# Designing an antibody against Echinococcus synovial sarcoma associated ss18 protein

Target sequence: MSWIIGTGEPPNKFTIGRIMDENDLLLDVINNKLAAGNFVDAASYQMVLQRNLVYLLGLSAQSKSPR

Starting Fv (chains H: and L:, each numbered sequentially; target residues take no prefix): VH: QVQLQETGGGLVQPGGSMKISCVTSGFDFELYSMSWVRQSPGKGLEWVAEIQDELDGYTTYYAPSVKGRFTVSRDDSQNMVYLQMNNLRAEDTGIYYCAQVRFGSSSLLYWGQGTTVTVSS VL: DIVLTQTPLTLPVSPGQRATISCRASQSLFKRLYNLLNWYQQKPGQPPKLLVHAGLGLASGVPARFSGSGSGTDFTLTIHPVEPEDFATYYCQQSLEYPFTFGGGTKLEIK

This is the structural model for those sequences.
């Protein structure tokens, strides 16, 4: 579903920025769907956003890992 | 604060050459593709060229109207993108903008103010 | 190459009215979750400004009176109500495949 997550590639210096660019788009689409009353479609896009956010949190936890 | 500034435009005769530049600040330039878009009174907006970031191999793409005559390049250490324009024609006259390409949508979020290129005898 | 046809070329409206601008693509712009069509506003003497990305997503800082709709080949930008600052030229642009292409523009004029 996400353009980045699920590709099997290890994260690199582009990963966070590219996921954030997709998240910005997802938020804007979700807001449009909600304003139009299209809640089923909005929920589908929200699931992709949630997966991206969980992935980003996982990367943050790894960067704080002990030595 | 994101800023893009084009320079190097001016008057040039048909068949001539010109190099225009775009300096950027306020974002991690090396992480983004960059595009050139031109605008003439008779044709509106025309996408001209794009250079991708290092992850995508600095790959370049060109509009058919300029392919073989224009070369886009970048210098990530200076946060600059360039457009070398050769064998210029009257129809190349216009305002040239550089713009940051967002990943995914490939929308053009941040634009410079443009530099004017005039190809005239 | 993907051709984008915008209609109308010129759209006279009065402030407070609804403006509807159409963009038709020569092939579907849908890829996975998104229609890869973007809308820009351009005022005289200024660079274009992104309004809508992926056919629907209203860019940050753009007033809620703007909305994008459509899918596949047929897209619409709607402005309601039109405000005095909205008189400008509007362009659609496809980002599905190179070379990226723009529509011819729609000039929104005061009636």

All structures and binding outcomes here are computed predictions, not measurements.

## H:L55Y and L:E97S

Q: Is this design predicted to gain or lose affinity?

A: Likely neither, so the starting design remains the template. In CDR-H2, H:L55 touches only F14, whereas tyrosine also reaches N12, T15 and R18 and hydrogen-bonds to E9. L:97 has no steady contact either way. The loss of L:Y34's hydrogen bond to E22 may offset the gains.

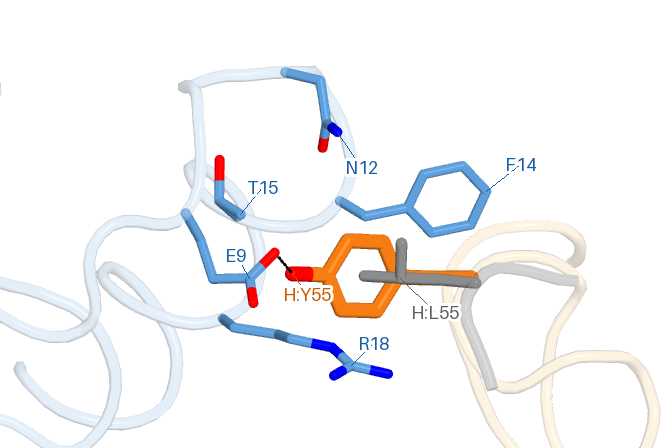
H:L55Y beside E9, N12, F14, T15 and R18, with the old side chain gray, the new one orange and target residues blue. Only one of the repeated predictions is pictured each time, with dashes for its possible hydrogen bonds; the description keeps to bonds found in a majority of the models.

## H:D53G and L:G57A

Q: Would these substitutions leave binding unaffected?

A: No, predicted binding drops. H:D53 lies against F14 and forms a salt bridge with R18, which glycine cannot do. L:G57 only grazes D28 and V29. The design has no reliable pose, so the lost bridge is just a suspect.

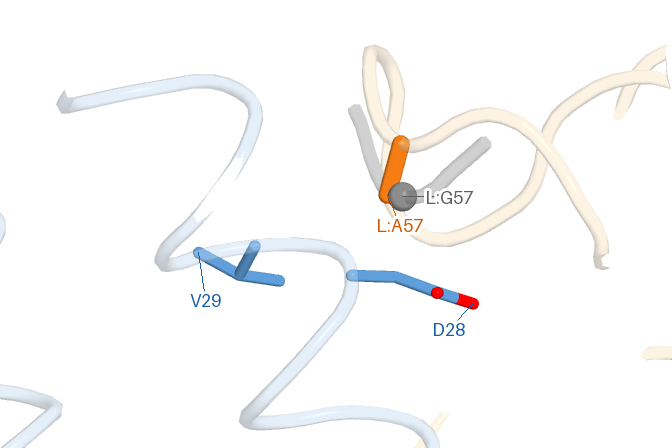
L:G57A near D28 and V29.

## H:Y32D and H:D53I

Q: Does this pair impair binding?

A: Yes, it is predicted to, and the pose is uncertain. Isoleucine removes an acidic partner of R18, while H:Y32D puts negative charge where tyrosine skims D21. Either could be costly.

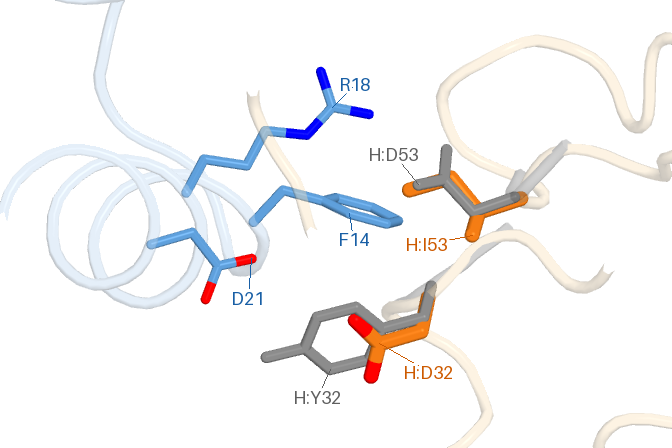
H:D53I and H:Y32D overlaid on the earlier pose, near F14, R18 and D21.

## H:F103N and L:Y34E

Q: Where does this design stand relative to the template?

A: Far behind in predicted binding, with no dependable pose. H:F103 in CDR-H3 rests against W3, I4, R18 and D21. L:Y34 in CDR-L1 covers W3, L25, L26 and Y45 and hydrogen-bonds to E22. Smaller polar residues probably cannot replace these rings.

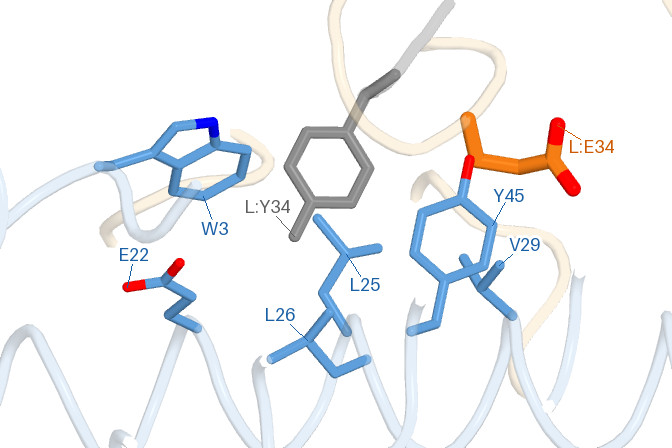
L:Y34E near W3, E22, L25, L26, V29 and Y45.

## H:D56G and L:A54K

Q: Is predicted affinity likely to rise or fall?

A: Likely to fall sharply, and the binder cannot be placed with confidence. Glycine removes another salt bridge to R18. Lysine brings bulk and charge where L:A54 sits against hydrophobic L25. Both could contribute.

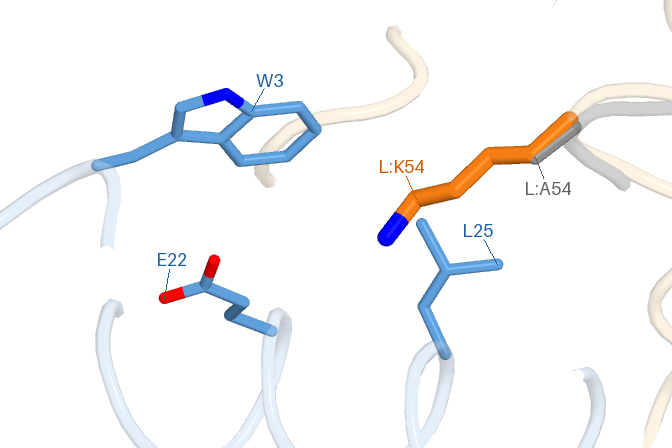
L:A54K overlaid on the earlier pose, near W3, E22 and L25.

## H:L55W and H:G104Y

Q: Is it true that binding would stay the same?

A: No, predicted binding rises greatly, and this design becomes the template. Tryptophan extends H:55's contact from F14 to N12 and T15. H:G104 only brushes W3, while tyrosine lies against R18 and E22. The added surface seems to outweigh losses elsewhere, including H:E54's salt bridge to K13, though neither substitution is isolated.

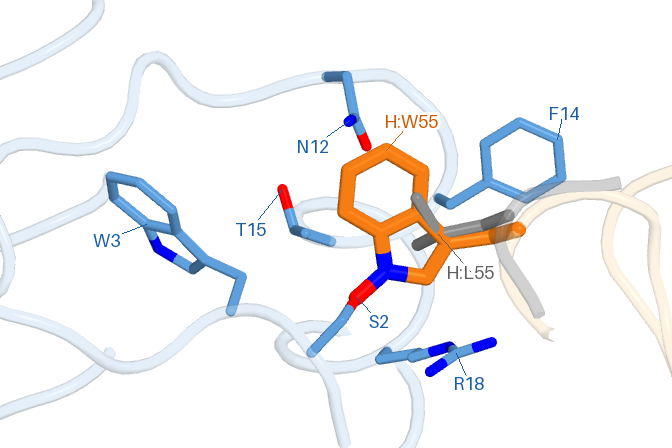
H:L55W near S2, W3, N12, F14, T15 and R18.

## H:L31R and H:D53A

Q: Do these substitutions weaken binding?

A: Yes, severely, in the prediction. Arginine at H:31 in CDR-H1 keeps F14 but trades K13 for G17, perhaps repelled by the lysine. Alanine at H:53 gives up F14 and the R18 salt bridge. Both make the binder more positive opposite a basic patch.

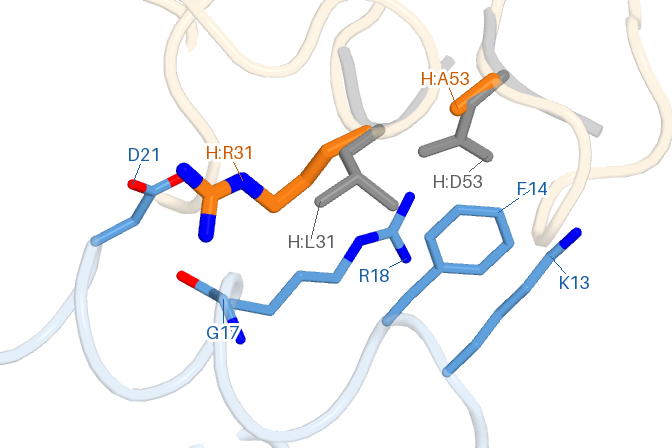
H:L31R and H:D53A near K13, F14, G17, R18 and D21.

## L:L56V

Q: How does this design compare with the template?

A: It is predicted to be ahead and becomes the template. Valine in CDR-L2 keeps leucine's contact and backbone hydrogen bond with N32 and adds V29. The shorter, branched side chain may fit this helix more snugly. H:Y32 also gains a hydrogen bond to D21.

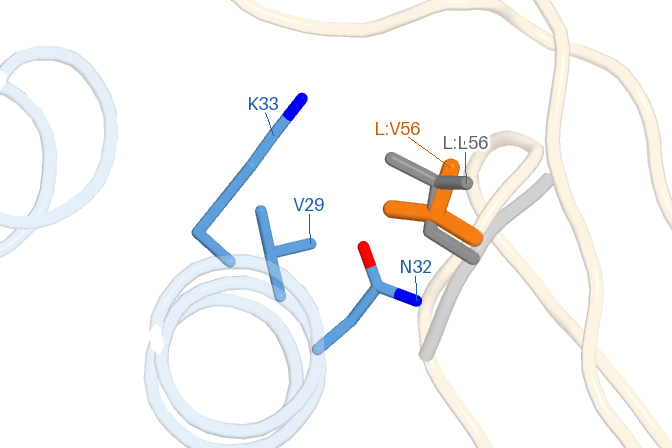
L:L56V near V29, N32 and K33.

## H:F103W and L:G57K

Q: Should we expect a gain or a loss of affinity?

A: A large predicted loss. Tryptophan keeps R18 but loses H:F103's contact and backbone hydrogen bond with D21. L:K57 meets D24 and L25 and forms a salt bridge with D28, yet L:Y34 loses Y45. The added bulk may unsettle the surrounding fit.

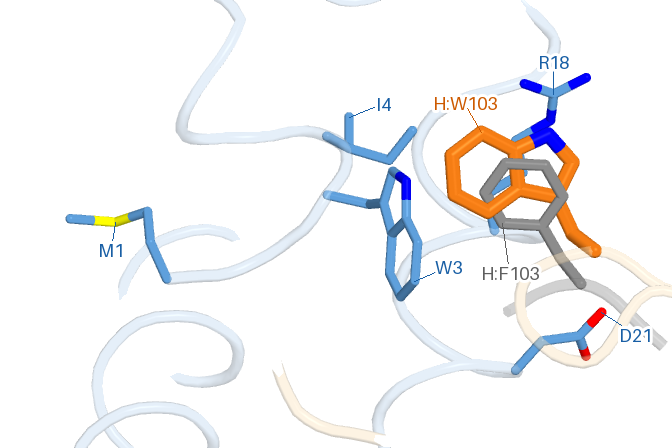
H:F103W near M1, W3, I4, R18 and D21.

## H:R102K and H:Y104L

Q: Would binding be unchanged by this pair?

A: No, it is expected to drop. H:R102 bridges both D21 and D24, whereas lysine reaches only D21. Leucine at H:104 keeps E22 and exchanges R18 for W3 and L25. Arginine's broad charged tip may matter, but the two effects cannot be separated.

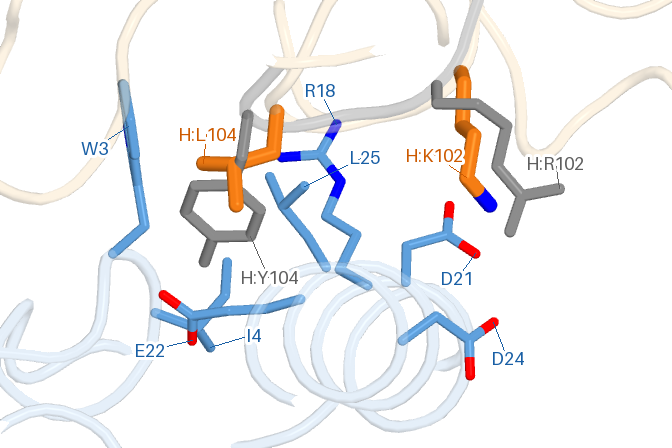
H:Y104L and H:R102K near W3, I4, R18, D21, E22, D24 and L25.

## L:Y34D

Q: Does this substitution impair binding?

A: Yes, heavily, by prediction. Aspartate hydrogen-bonds to Y45 but loses the ring's contacts with L25, L26 and Y45 and its hydrogen bond to E22. A short acid seems ill suited to a hydrophobic patch with an acidic neighbor.

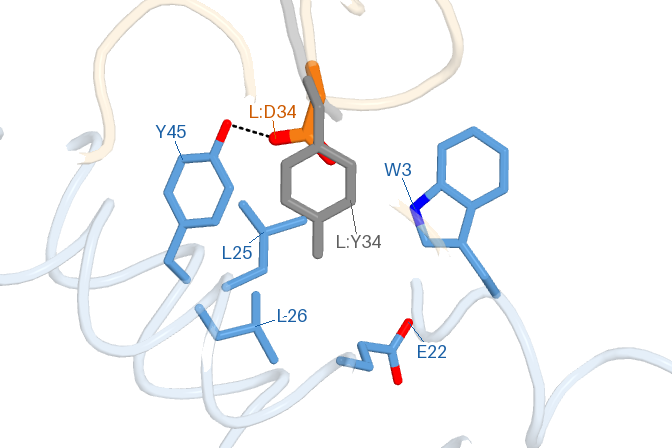
L:Y34D near W3, E22, L25, L26 and Y45.

## H:Y104E and H:S105D

Q: Where does this design fall against the template?

A: Behind it in predicted binding. H:E104 gains L25 and a backbone hydrogen bond to D21, but leaves R18 and sits close to like-charged E22. H:105 touches L25 as either residue. Repulsion may outweigh a new salt bridge from L:R32 to E22.

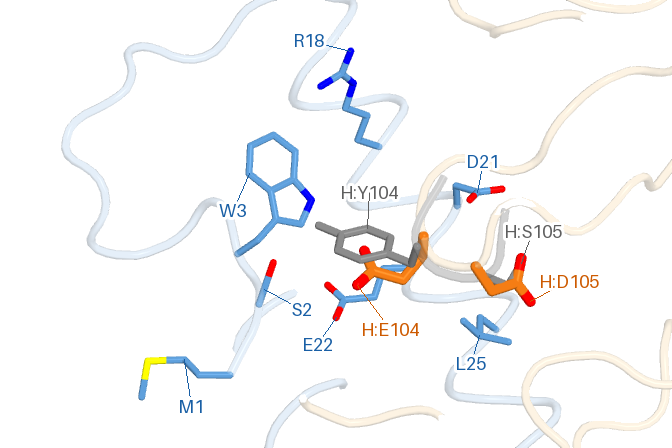
H:Y104E and H:S105D near M1, S2, W3, R18, D21, E22 and L25.

## H:D56P

Q: Is affinity expected to be gained or lost?

A: Likely lost. Aspartate forms a salt bridge with R18, which proline hardly reaches, and neighboring H:W55 loses T15. The missing charge is a plausible cause, though proline may also constrain the loop.

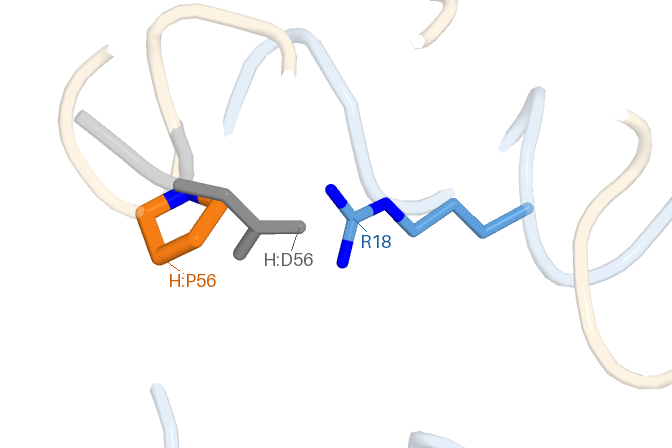
H:D56P near R18.

## H:W55Y and H:Y104P

Q: Is it true that these substitutions leave binding unaffected?

A: No, predicted binding rises, making this the template. H:Y55 keeps F14, T15 and R18 and swaps N12 for E9, to which it hydrogen-bonds. H:P104 keeps E22, trades R18 for L25 and may stiffen CDR-H3. H:F103 gains W3 but loses D21. The credit cannot be divided between the substitutions.

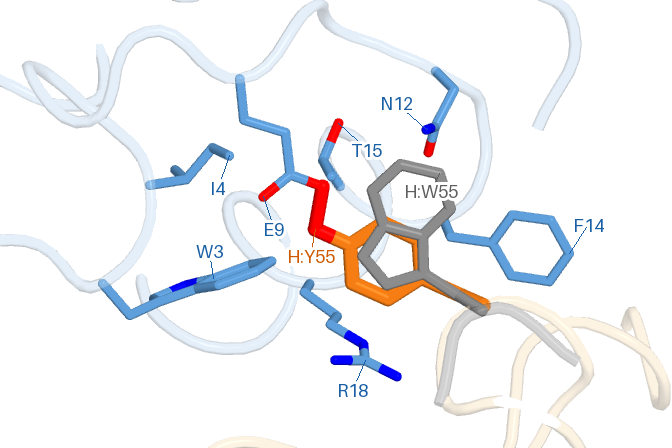
H:W55Y near W3, I4, E9, N12, F14, T15 and R18.

## L:R32Y

Q: Does this substitution harm binding?

A: No, predicted binding holds about level, and the template stays. Arginine skims M1 and W3, while tyrosine rests on M1. This contact at the target's N-terminus appears to add little.

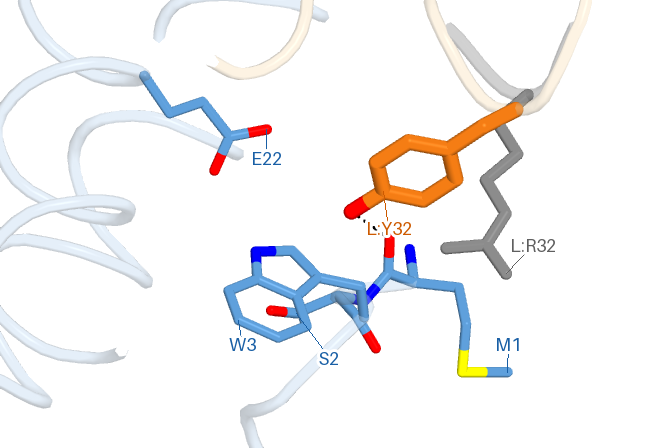
L:R32Y near M1, S2, W3 and E22.

## H:R102H and L:Y34D

Q: How does this design stand beside the template?

A: Far behind in predicted binding, without a trustworthy pose. Histidine, shorter and mostly neutral, is unlikely to bridge D21 and D24. Aspartate removes the ring covering E22, L25, L26 and Y45, already costly by itself, so histidine's share is unclear.

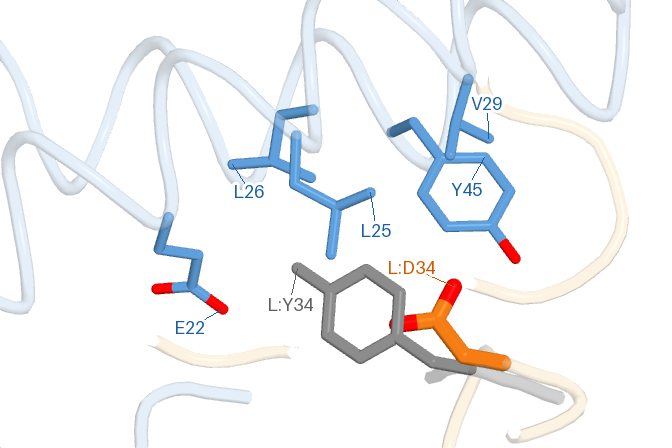
L:Y34D overlaid on the earlier pose, near E22, L25, L26, V29 and Y45.

## H:E30W and L:Y34R

Q: Is this design predicted to gain or lose affinity for the target?

A: It is predicted to lose a great deal. H:W30 touches K13 and F14 but forfeits glutamate's salt bridge to K13. L:R34 contacts only W3, abandoning E22, L25, L26 and Y45. Positive charge appears to be no replacement for the ring, although H:E30W may share the cost.

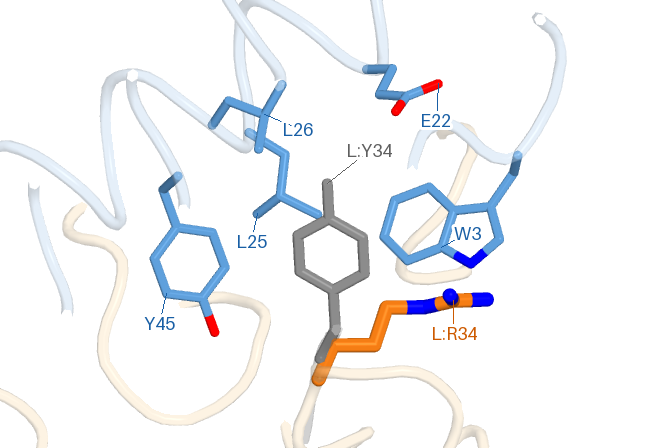
L:Y34R near W3, E22, L25, L26 and Y45.

## L:Y34D on the H:Y55, H:P104 template

Q: Would this substitution leave binding unaffected here?

A: No, predicted binding drops steeply, and no convincing pose emerges. The changes at H:55 and H:104 apparently cannot make up for losing tyrosine's hydrogen bond to E22 and its cover of L25, L26 and Y45.

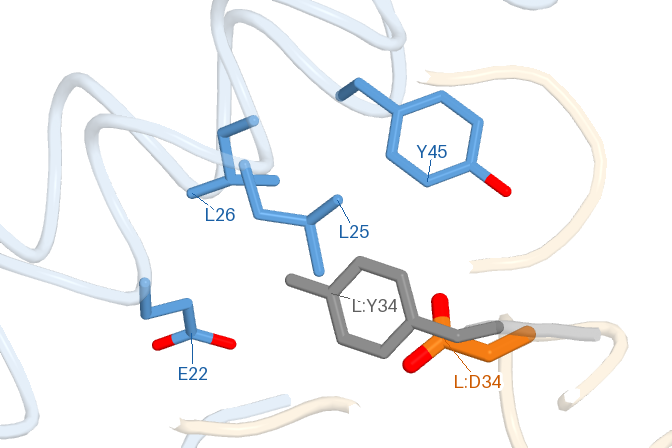
L:Y34D overlaid on the earlier pose, near E22, L25, L26 and Y45.

## What the target wants from a binder

The best design carries H:L55Y, H:G104P and L:L56V. It is predicted to bind far better than the start, with a confidently modeled interface.

Final sequence: VH: QVQLQETGGGLVQPGGSMKISCVTSGFDFELYSMSWVRQSPGKGLEWVAEIQDEYDGYTTYYAPSVKGRFTVSRDDSQNMVYLQMNNLRAEDTGIYYCAQVRFPSSSLLYWGQGTTVTVSS VL: DIVLTQTPLTLPVSPGQRATISCRASQSLFKRLYNLLNWYQQKPGQPPKLLVHAGVGLASGVPARFSGSGSGTDFTLTIHPVEPEDFATYYCQQSLEYPFTFGGGTKLEIK

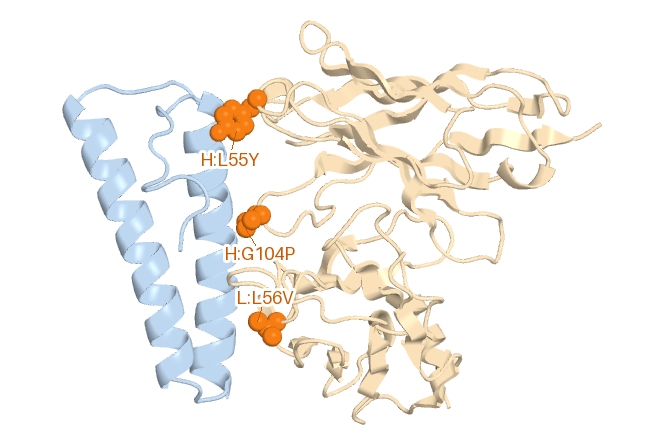
The whole final complex, with the target pale blue, the binder pale orange and side chains that differ from the start as orange spheres.

The predictions favor complementary charges along the target's helix: H:E30 opposite K13, H:D53 and H:D56 opposite R18, and H:R102 spanning D21 and D24. Of these, only H:D56 is tested alone.

They also favor aromatic rings, most clearly L:Y34 over E22, L25, L26 and Y45. The best design keeps H:F103 against W3 and R18 and places H:Y55 between E9, F14, T15 and R18. Compact nonpolar residues complete the fit: H:L31 at F14, H:P104 and L:A54 at L25, and L:V56 at V29 and N32.

The predictions argue against a charged residue at L:34 and against removing R18's acidic partners. On evidence from paired substitutions only, they also disfavor replacing H:R102 or H:F103, adding acids to CDR-H3 near E22, and putting lysine at L:54 or L:57.